User: Which surface of the target does this nanobody cover? The target is a stress-response A/B barrel domain-containing protein from Actinomycetes, and the sequence may be only one domain of it.
Target: MMIQHTVCFTLVHPTGSDAERDFLTTAAAVLPNVPGVTGFRIARQVGSQSDLRWQFSMDFPDSATYAAYDAHPDHRGFVESRWIAEVSSFTEFDFEPYDGAAA
Starting nanobody: QVQLVESGGGLVQAGDSLRLSCAASGLTDSIYAMGWFRQAPGREREFVASIILSSGRTYGTDSVKGRFAISRDNAKNTMYLQMNSLKPEDTAVYYCAALVIDPDGSGTKYWGQGTQVTVSS

Computed backbone of the complex, before any changes:
Amino acid sequence: MMIQHTVCFTLVHPTGSDAERDFLTTAAAVLPNVPGVTGFRIARQVGSQSDLRWQFSMDFPDSATYAAYDAHPDHRGFVESRWIAEVSSFTEFDFEPYDGAAA
Amino acid sequence: QVQLVESGGGLVQAGDSLRLSCAASGLTDSIYAMGWFRQAPGREREFVASIILSSGRTYGTDSVKGRFAISRDNAKNTMYLQMNSLKPEDTAVYYCAALVIDPDGSGTKYWGQGTQVTVSS
Repeated sequence: MMIQHTVCFTLVHPTGSDAERDFLTTAAAVLPNVPGVTGFRIARQVGSQSDLRWQFSMDFPDSATYAAYDAHPDHRGFVESRWIAEVSSFTEFDFEPYDGAAA
Repeated sequence: QVQLVESGGGLVQAGDSLRLSCAASGLTDSIYAMGWFRQAPGREREFVASIILSSGRTYGTDSVKGRFAISRDNAKNTMYLQMNSLKPEDTAVYYCAALVIDPDGSGTKYWGQGTQVTVSS
């Protein structure tokens, strides 16, 4: 069962700073290359409903592949060395597709 | 819901050591990681070091490796930064931070008010 993993977040870095760009560039170089990741996307918040400025989104073919990603050394390394230090707040969402027509 | 209080800053000479402390209070059971950041005048706040509470794993920025060590006293909810071989470029306000992760998967970083470290040449 496919999992859409999304995290919305804000960084400790000022908007437009080199540190902000470096974080996003590093994430884009590391996370999509972990086995099982497809559809990796980075987006900027344009709405006023939330202070969370950024979104990462990615897809996994099933929950086992998602669990392997979560435990993968490259993902854990990014979390422990960059995410924890540089993210000031975040919320994760894990969705599965709703396919009422196929039921 | 987490309060952080730094102490141990001061004025020292290059080559001296200092030990910073950060006492955590409030809903401390939800803290996932703690760390130190610093901000010099006219510069962006930068990461210094962190510790993952469950594993004790530590991370530090390259400019302080070999000189600074982060540690924790679980019994006192207190985190430390041992700063050795201080340089004038280490002059900054040092902030303690704690990352709290809620059961619903949301994370929030809480900050202390900072302690000044000044290193004269």

Model: It covers a helix, the strand that follows it and a few loop residues. The target's helix offers greasy Ile84 beside acidic Glu80; its strand, residues 88 to 94, offers exposed backbone, Phe90, and the acids Glu92 and Asp94. On the binder, Tyr32 and Ala33 in CDR1, Ile52 in CDR2 and Leu99 in CDR3 pack against Ile84. Arg57 and Tyr59 in CDR2 engage Glu80, while CDR3 runs along the strand. Structures and verdicts on binding alike are calculated here, not measured in a laboratory. A variant predicted to bind better becomes the current lead; any other is dropped. Residues are numbered straight along each chain.

User: Round one changes three binder residues. Assume Tyr32 to Leu, Arg57 to Tyr and Tyr59 to Arg were introduced. Is binding to the target predicted to drop?

Model: Yes, it's predicted to drop sharply, so the starting design remains the current lead. There, Tyr32 packs on the target's Ile84, Arg57 forms a salt bridge with Glu80 despite sitting near the like-charged Arg76, and Tyr59 packs on Glu80 and Ser81 and hydrogen-bonds to Glu80. The variant's placement is too uncertain to read new contacts. One likely problem is that Tyr57 has no charge with which to replace the salt bridge.

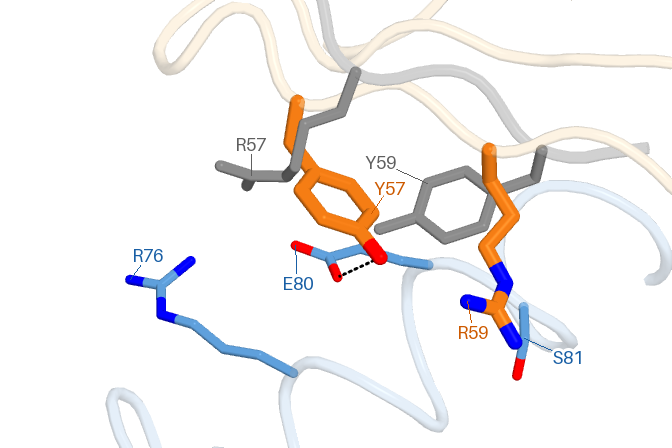
Tyr59 to Arg and Arg57 to Tyr, with the old side chains in gray, the new ones in orange and the target's Arg76, Glu80 and Ser81 in blue. In every panel, a dashed line is a polar contact in that particular model; the text counts only contacts that most of the models share.

User: Next come Tyr32 to Met in CDR1 and Gly107 to Thr in CDR3. Does this pair strengthen or weaken the predicted complex with the target?

Model: It weakens it greatly, by prediction, and the current lead stands. Tyr32 had packed on the target's Ile84, and Gly107 had paired backbone to backbone with Phe90 on the strand. Neither replacement has a reliably modelled contact. Threonine may crowd the strand, since glycine has no side chain there, but the two mutations aren't separated.

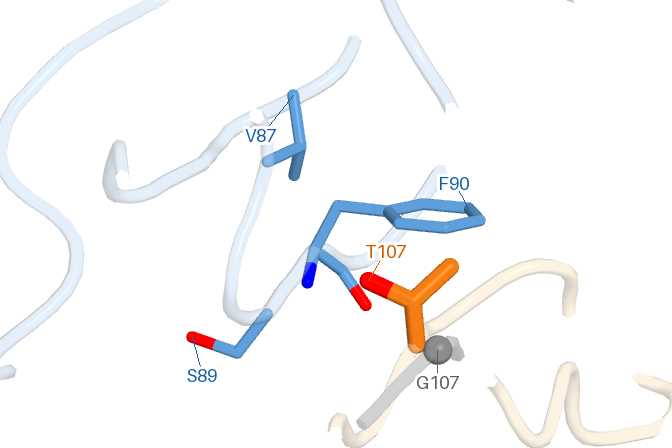
Gly107 to Thr, laid onto the earlier design's pose, near the target's Val87, Ser89 and Phe90.

User: Is the combination of Tyr59 to Asn, Leu99 to Pro and Gly107 to Asp likely to be harmful to binding?

Model: Yes, likely very harmful, according to the prediction; the current lead is unchanged. The residues replaced supply Tyr59's contacts with the target's Glu80 and Ser81, Leu99's packing on Ile84, and Gly107's backbone bond with Phe90. No dependable pose shows what follows. Asn59 is smaller and lacks the aromatic ring, which plausibly costs packing, though any of the three could be responsible.

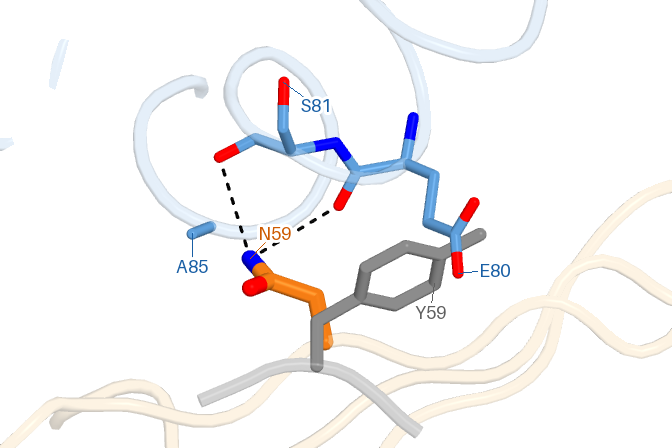
Tyr59 to Asn beside the target's Glu80, Ser81 and Ala85.

User: May I ask you to tell me whether the variant with Tyr32 to Arg, Tyr59 to Gln and Ser106 to Arg binds the target less or more avidly than the current lead?

Model: Far less avidly, the prediction says, so it isn't carried forward. In the lead, Tyr32 packs on the target's Ile84, Tyr59 holds Glu80 and Ser81, and Ser106 in CDR3 packs on and hydrogen-bonds to Thr91. The model can't place the new side chains with confidence. Arg32 probably suits greasy Ile84 poorly because it is charged.

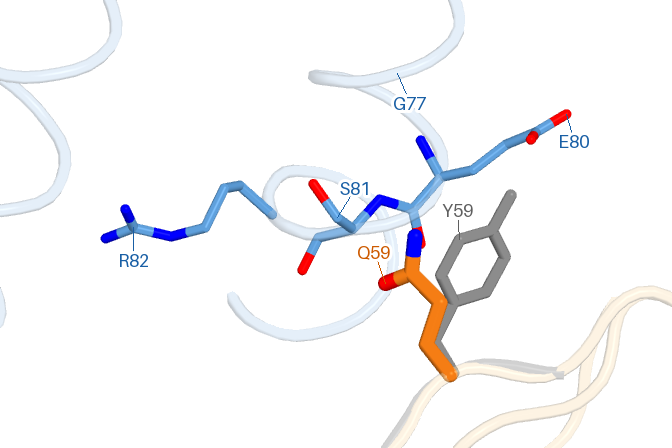
Tyr59 to Gln, laid onto the earlier design's pose, with the target's Gly77, Glu80, Ser81 and Arg82.

User: Ser50 to Ile and Arg57 to Leu, both in CDR2: keep or toss, binding-wise?

Model: Toss; binding is predicted to worsen, and the lead stays put. Ser50 only brushes the target's Glu80, whereas Arg57 makes a salt bridge with it. Leu57 would relieve the like-charge proximity to Arg76, but it can't form that salt bridge, a plausible reason for the loss. The new interface isn't predicted firmly enough to say more, or to judge Ile50 separately.

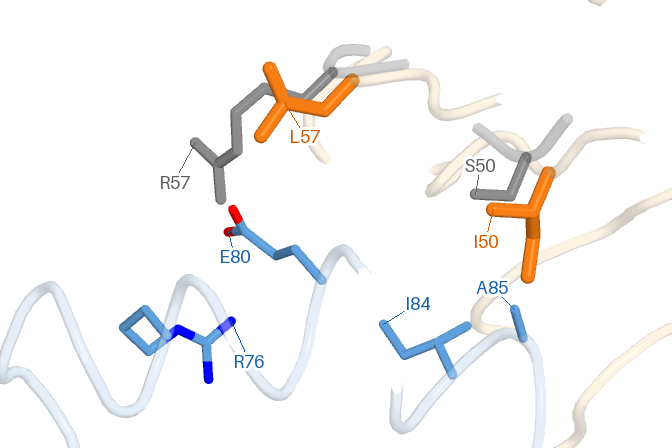
Arg57 to Leu and Ser50 to Ile, with the target's Arg76, Glu80, Ile84 and Ala85.

User: Assume Arg57 to Lys in CDR2, with Ile101 to Leu and Gly105 to Arg in CDR3, were introduced. Is binding predicted to drop?

Model: No, it's predicted to rise, and this variant becomes the current lead. Lys57 keeps the salt bridge with the target's Glu80, now without the close like charge at Arg76. Leu101 still packs on Phe90. Gly105 had only light strand contacts; Arg105 forms salt bridges with Glu92 and Asp94 and a backbone-to-backbone bond with Glu92. Its positive charge probably suits those acids. Ala33 loses its packing on Ile84, and the gain can't be assigned to one mutation.

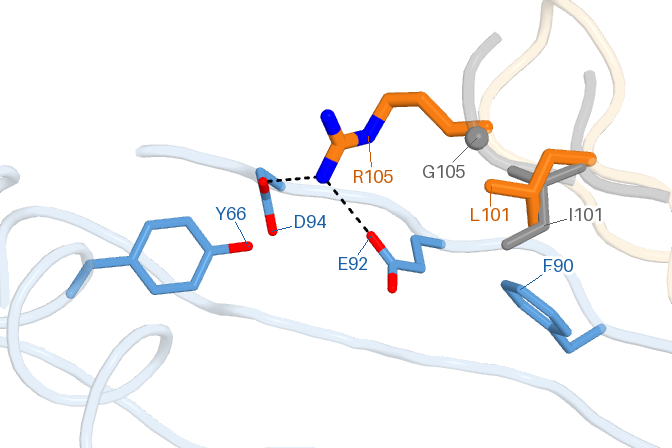
Gly105 to Arg and Ile101 to Leu, with the target's Tyr66, Phe90, Glu92 and Asp94.

User: On that new lead, does the set Tyr32 to Ser, Asp104 to Thr and Lys109 to Arg strengthen or weaken the predicted complex?

Model: It weakens it, by prediction, so all three are dropped. Ser32 has no steady contact where Tyr32 packed on the target's Ile84, probably because it is small and polar. Ala33 regains packing there. Thr104 only grazes Thr91. Arg109 keeps its side-chain bonds to the backbone of Ile84 and Val87, and its own backbone pairing with Ser88, but loses the bond to Ala85 and packing on Val12.

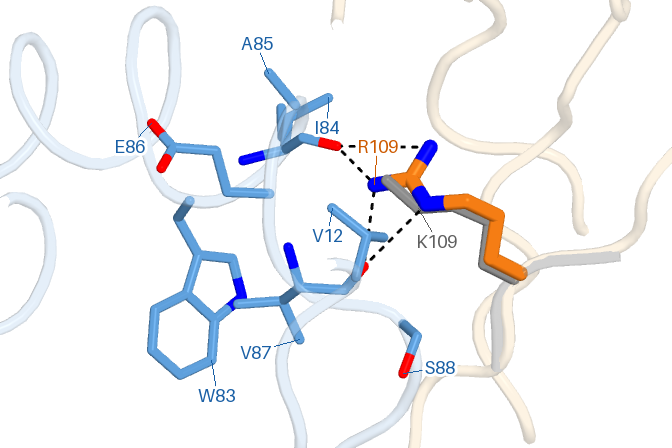
Lys109 to Arg, with the target's Val12, Trp83, Ile84, Ala85, Glu86, Val87 and Ser88.

User: Is the pair Tyr59 to Trp and Gly107 to Met likely to be harmful to binding?

Model: Yes, likely very harmful, as modelled; the current lead holds. Tyr59 hydrogen-bonds to the target's Glu80 and packs on Glu80 and Ser81, while Gly107 shares a backbone bond with Phe90. No trustworthy arrangement emerges for either replacement. Met107 adds bulk beside the strand, a possible cause, but Trp59 may matter as much.

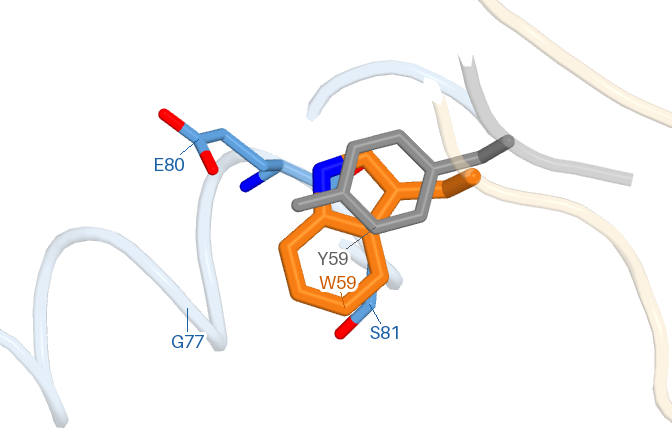
Tyr59 to Trp near the target's Gly77, Glu80 and Ser81.

User: May I ask whether the variant with Tyr32 to Arg, Lys57 to Ser and Val100 to Pro binds less or more avidly than the current lead?

Model: Much less avidly, by prediction, and the lead is retained. It gives up Tyr32's packing on the target's Ile84 and Lys57's salt bridge with Glu80; Val100, in CDR3, had no steady target contact. The predicted pose is too unsure to show replacements. Ser57 carries no charge to restore the salt bridge, which may contribute.

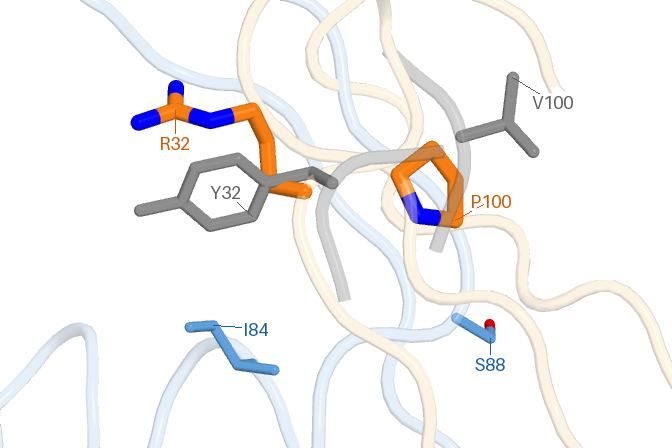
Tyr32 to Arg and Val100 to Pro, laid onto the earlier design's pose, with the target's Ile84 and Ser88.

User: Tyr32 to Leu, Lys57 to Ser and Leu99 to Tyr: keep or toss, binding-wise?

Model: Toss; binding is predicted to worsen severely. The current lead keeps Tyr32 and Leu99 packed on the target's Ile84, and Lys57 paired with Glu80. What the new residues do remains unresolved. Leu32 is greasy but lacks an aromatic ring, so it may cover less of the surface; the other two changes could equally be at fault.

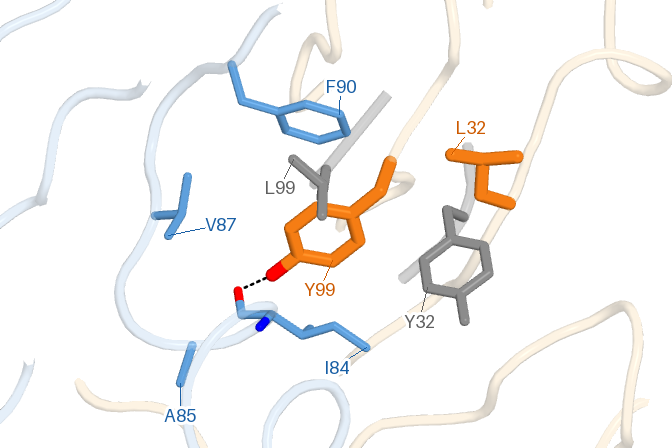
Leu99 to Tyr and Tyr32 to Leu, with the target's Ile84, Ala85, Val87 and Phe90.

User: Assume Ser106 to Gly, Thr108 to Arg and Lys109 to Asn, all in CDR3, were introduced. Is binding predicted to drop?

Model: Yes, a large drop is predicted, and the lead doesn't change. Ser106 hydrogen-bonds to the target's Thr91, Thr108 lightly touches Ser88 and Ser89, and Lys109's side chain bonds to the backbone of Ile84, Ala85 and Val87. The replacements have no reliable pose. Asn109 is shorter, so it may not reach all those partners.

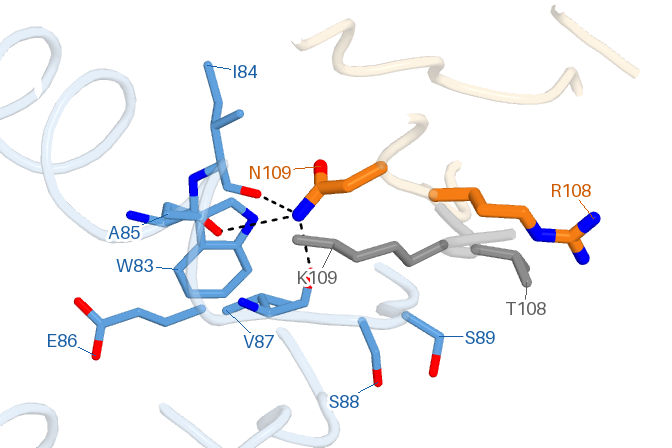
Lys109 to Asn and Thr108 to Arg, with the target's Trp83, Ile84, Ala85, Glu86, Val87, Ser88 and Ser89.

User: Does combining Ile52 to Ala, Gly107 to Asn and Lys109 to Arg strengthen or weaken the predicted complex?

Model: It weakens it badly, the prediction indicates, so the current lead survives. Ile52, in CDR2, packs on the target's Glu80 and Ile84; Gly107 pairs with Phe90's backbone, and Lys109 grips the turn before the strand. Their successors can't be placed confidently. Ala52 is smaller and probably fills less space against Ile84, but its share of the loss is unknown.

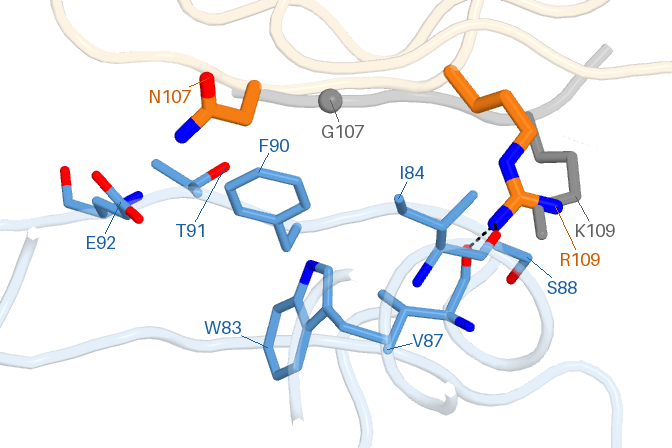
Lys109 to Arg and Gly107 to Asn, with the target's Trp83, Ile84, Val87, Ser88, Phe90, Thr91 and Glu92.

User: Is the trio Tyr59 to Phe, Ser106 to His and Gly107 to Arg likely to be harmful to binding?

Model: Yes, the prediction is strongly unfavorable, and the lead remains. At stake are Tyr59's contacts with the target's Glu80 and Ser81, Ser106's hydrogen bond to Thr91, and Gly107's backbone bond with Phe90. The variant's own contacts are unclear. Phe59 keeps the ring but has no hydroxyl for a hydrogen bond to Glu80, a likely handicap.

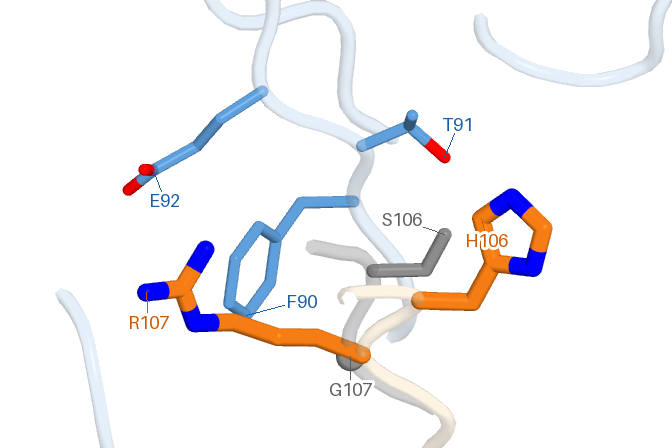
Gly107 to Arg and Ser106 to His, laid onto the earlier design's pose, with the target's Phe90, Thr91 and Glu92.

User: May I ask whether the variant with Arg105 to Phe and Gly107 to Asp binds less or more avidly than the current lead?

Model: Far less avidly, by prediction; neither mutation is kept. Arg105 had salt bridges with the target's Glu92 and Asp94 plus a backbone bond with Glu92, and Gly107 had its backbone bond with Phe90. The model doesn't settle on a convincing new interface. Asp107 puts a charged side chain where there was none, which may disturb the strand pairing, but Phe105 isn't tested apart from it.

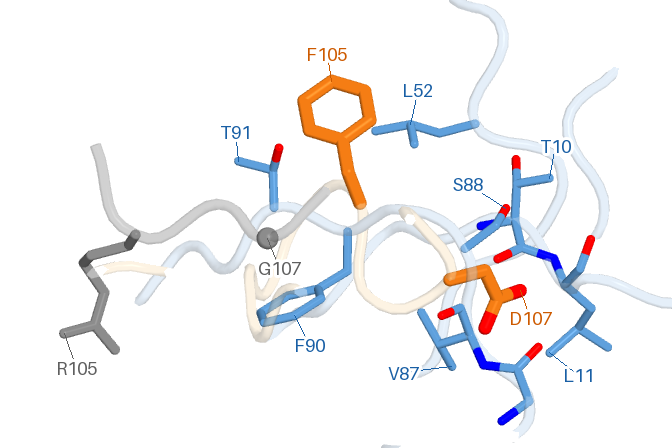
Arg105 to Phe and Gly107 to Asp, laid onto the earlier design's pose, with the target's Thr10, Leu11, Leu52, Glu86, Val87, Ser88, Phe90 and Thr91.

User: Tyr32 to Trp and Arg105 to Asn: keep or toss, binding-wise?

Model: Keep; binding is predicted to improve greatly, and this becomes the current lead. Tyr32 packed on the target's Ile84 alone, whereas Trp32 packs on Val79, Trp83, Ile84 and Phe90. Its larger aromatic surface is the likely source of the gain. Asn105 keeps the backbone bond with Glu92 but loses both salt bridges, so that half of the change looks like a cost in contacts, although the pair was judged together.

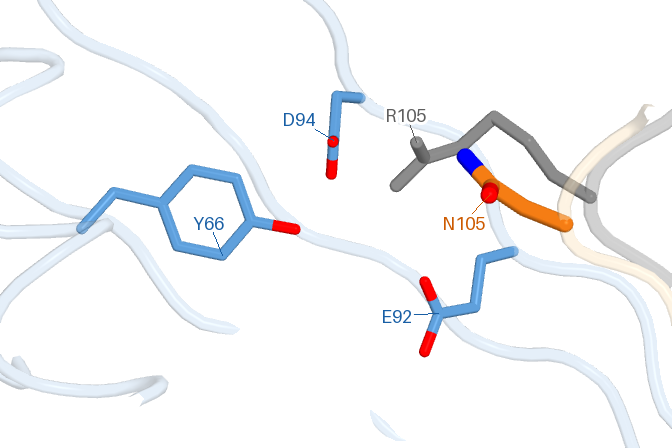
Arg105 to Asn, with the target's Tyr66, Glu92 and Asp94.

User: With Trp32 in place, assume Ala33 to Asn, Tyr59 to Arg and Leu101 to Trp were introduced. Is binding predicted to drop?

Model: Yes, steeply, by prediction, so the lead with Trp32 continues. Ala33 packs on the target's Ile84, Tyr59 on Glu80 and Ser81, and Leu101 on Phe90. None of the new residues has a firmly predicted position. Asn33 is larger and polar, probably a poor match for Ile84, but the blame can't be divided.

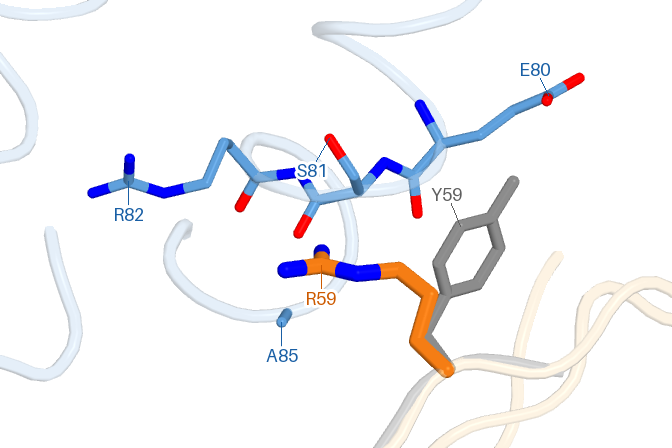
Tyr59 to Arg, laid onto the earlier design's pose, with the target's Glu80, Ser81, Arg82 and Ala85.

User: Does the set Tyr59 to Lys, Leu99 to Trp and Asn105 to Thr strengthen or weaken the predicted complex?

Model: It weakens it heavily, as predicted, and the current lead is untouched. Tyr59 serves the target's Glu80 and Ser81, Leu99 packs on Ile84, and Asn105 pairs with Glu92 through its backbone. The replacement contacts can't be read. Lys59 could offer charge to Glu80 but loses the aromatic ring, perhaps a poor trade.

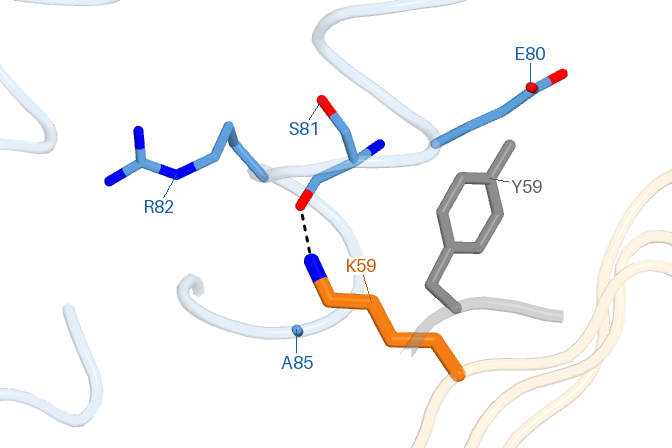
Tyr59 to Lys, with the target's Glu80, Ser81, Arg82 and Ala85.

User: Is the combination of Tyr59 to Gln, Ser106 to Tyr and Gly107 to Phe likely to be harmful to binding?

Model: Yes, likely very harmful, by prediction, and the lead stands. Besides Tyr59's hold on the target's Glu80 and Ser81, it alters Ser106, which packs on and hydrogen-bonds to Thr91, and Gly107, which pairs with Phe90. No secure pose replaces these. Two bulky aromatics in place of small residues may crowd the strand.

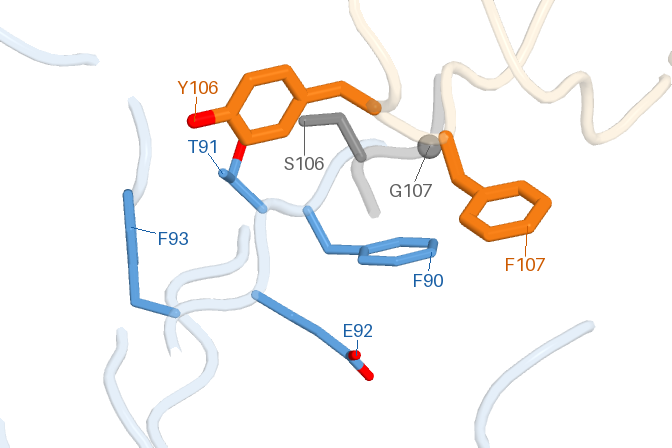
Gly107 to Phe and Ser106 to Tyr, laid onto the earlier design's pose, with the target's Phe90, Thr91, Glu92 and Phe93.

User: May I ask whether the variant with Asp102 to Phe, Asn105 to Arg and Lys109 to Arg, all in CDR3, binds less or more avidly than the current lead?

Model: More avidly, by prediction, so it takes over as the current lead. Arg105 restores the salt bridges with the target's Glu92 and Asp94, adds a hydrogen bond to Tyr66 and keeps the backbone bond with Glu92; its positive charge is the likeliest help. Arg109 retains its bonds around Ile84, Val87 and Ser88 but loses packing on Val12. Phe102 has no steady target contact, and Ser106 loses its hydrogen bond to Thr91.

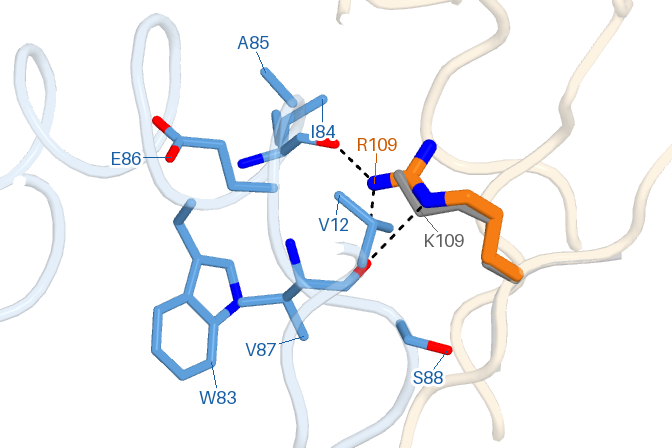
Lys109 to Arg, with the target's Val12, Trp83, Ile84, Ala85, Glu86, Val87 and Ser88.

User: Which design is the overall best, and how does it compare with the start?

Model: It is the one from that round, predicted to bind far better than the start. It carries Trp32, Lys57, Leu101, Phe102, Arg105 and Arg109.
Best design: QVQLVESGGGLVQAGDSLRLSCAASGLTDSIWAMGWFRQAPGREREFVASIILSSGKTYGTDSVKGRFAISRDNAKNTMYLQMNSLKPEDTAVYYCAALVLFPDRSGTRYWGQGTQVTVSS

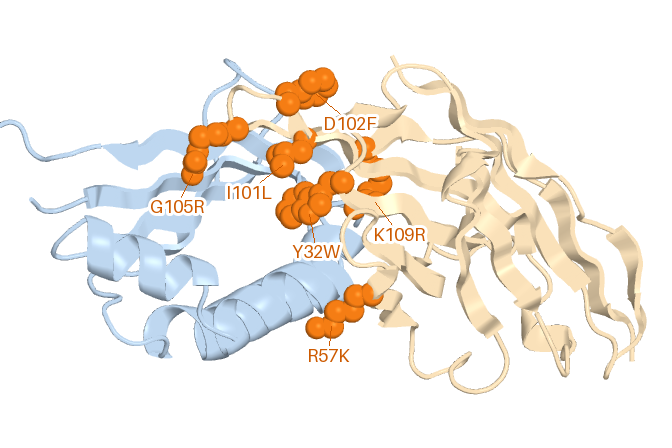
The whole complex, with the target in pale blue, the binder in pale orange and the side chains that differ from the start as orange spheres.

User: So what does this target want from a binder?

Model: The predictions favor a broad aromatic at binder position 32, where Trp spans the target's Val79, Trp83, Ile84 and Phe90; Leu, Met, Ser and Arg all appear in losing sets. Around it, they favor keeping small Ala33 and greasy Ile52 and Leu99 against Ile84, and Leu101 against Phe90.

Position 57 favors a positive charge facing Glu80: Lys sits in the leads, while Tyr, Leu and Ser appear only in losing sets. Tyr59 is best left alone, since every set replacing it loses, though never in isolation. Arg105 suits Glu92 and Asp94, yet Asn105 is tolerated beside Trp32, so that charge helps without being indispensable.

Along the strand, keep Gly107 free of a side chain and Ser106 small but able to hydrogen-bond; every set changing either one loses, again always in company. Position 109 wants a long, positive side chain reaching backbone near Ile84 and Val87. Lys and Arg both serve, but Arg appears in winning and losing sets, so its own effect is unsettled, as is that of Phe102.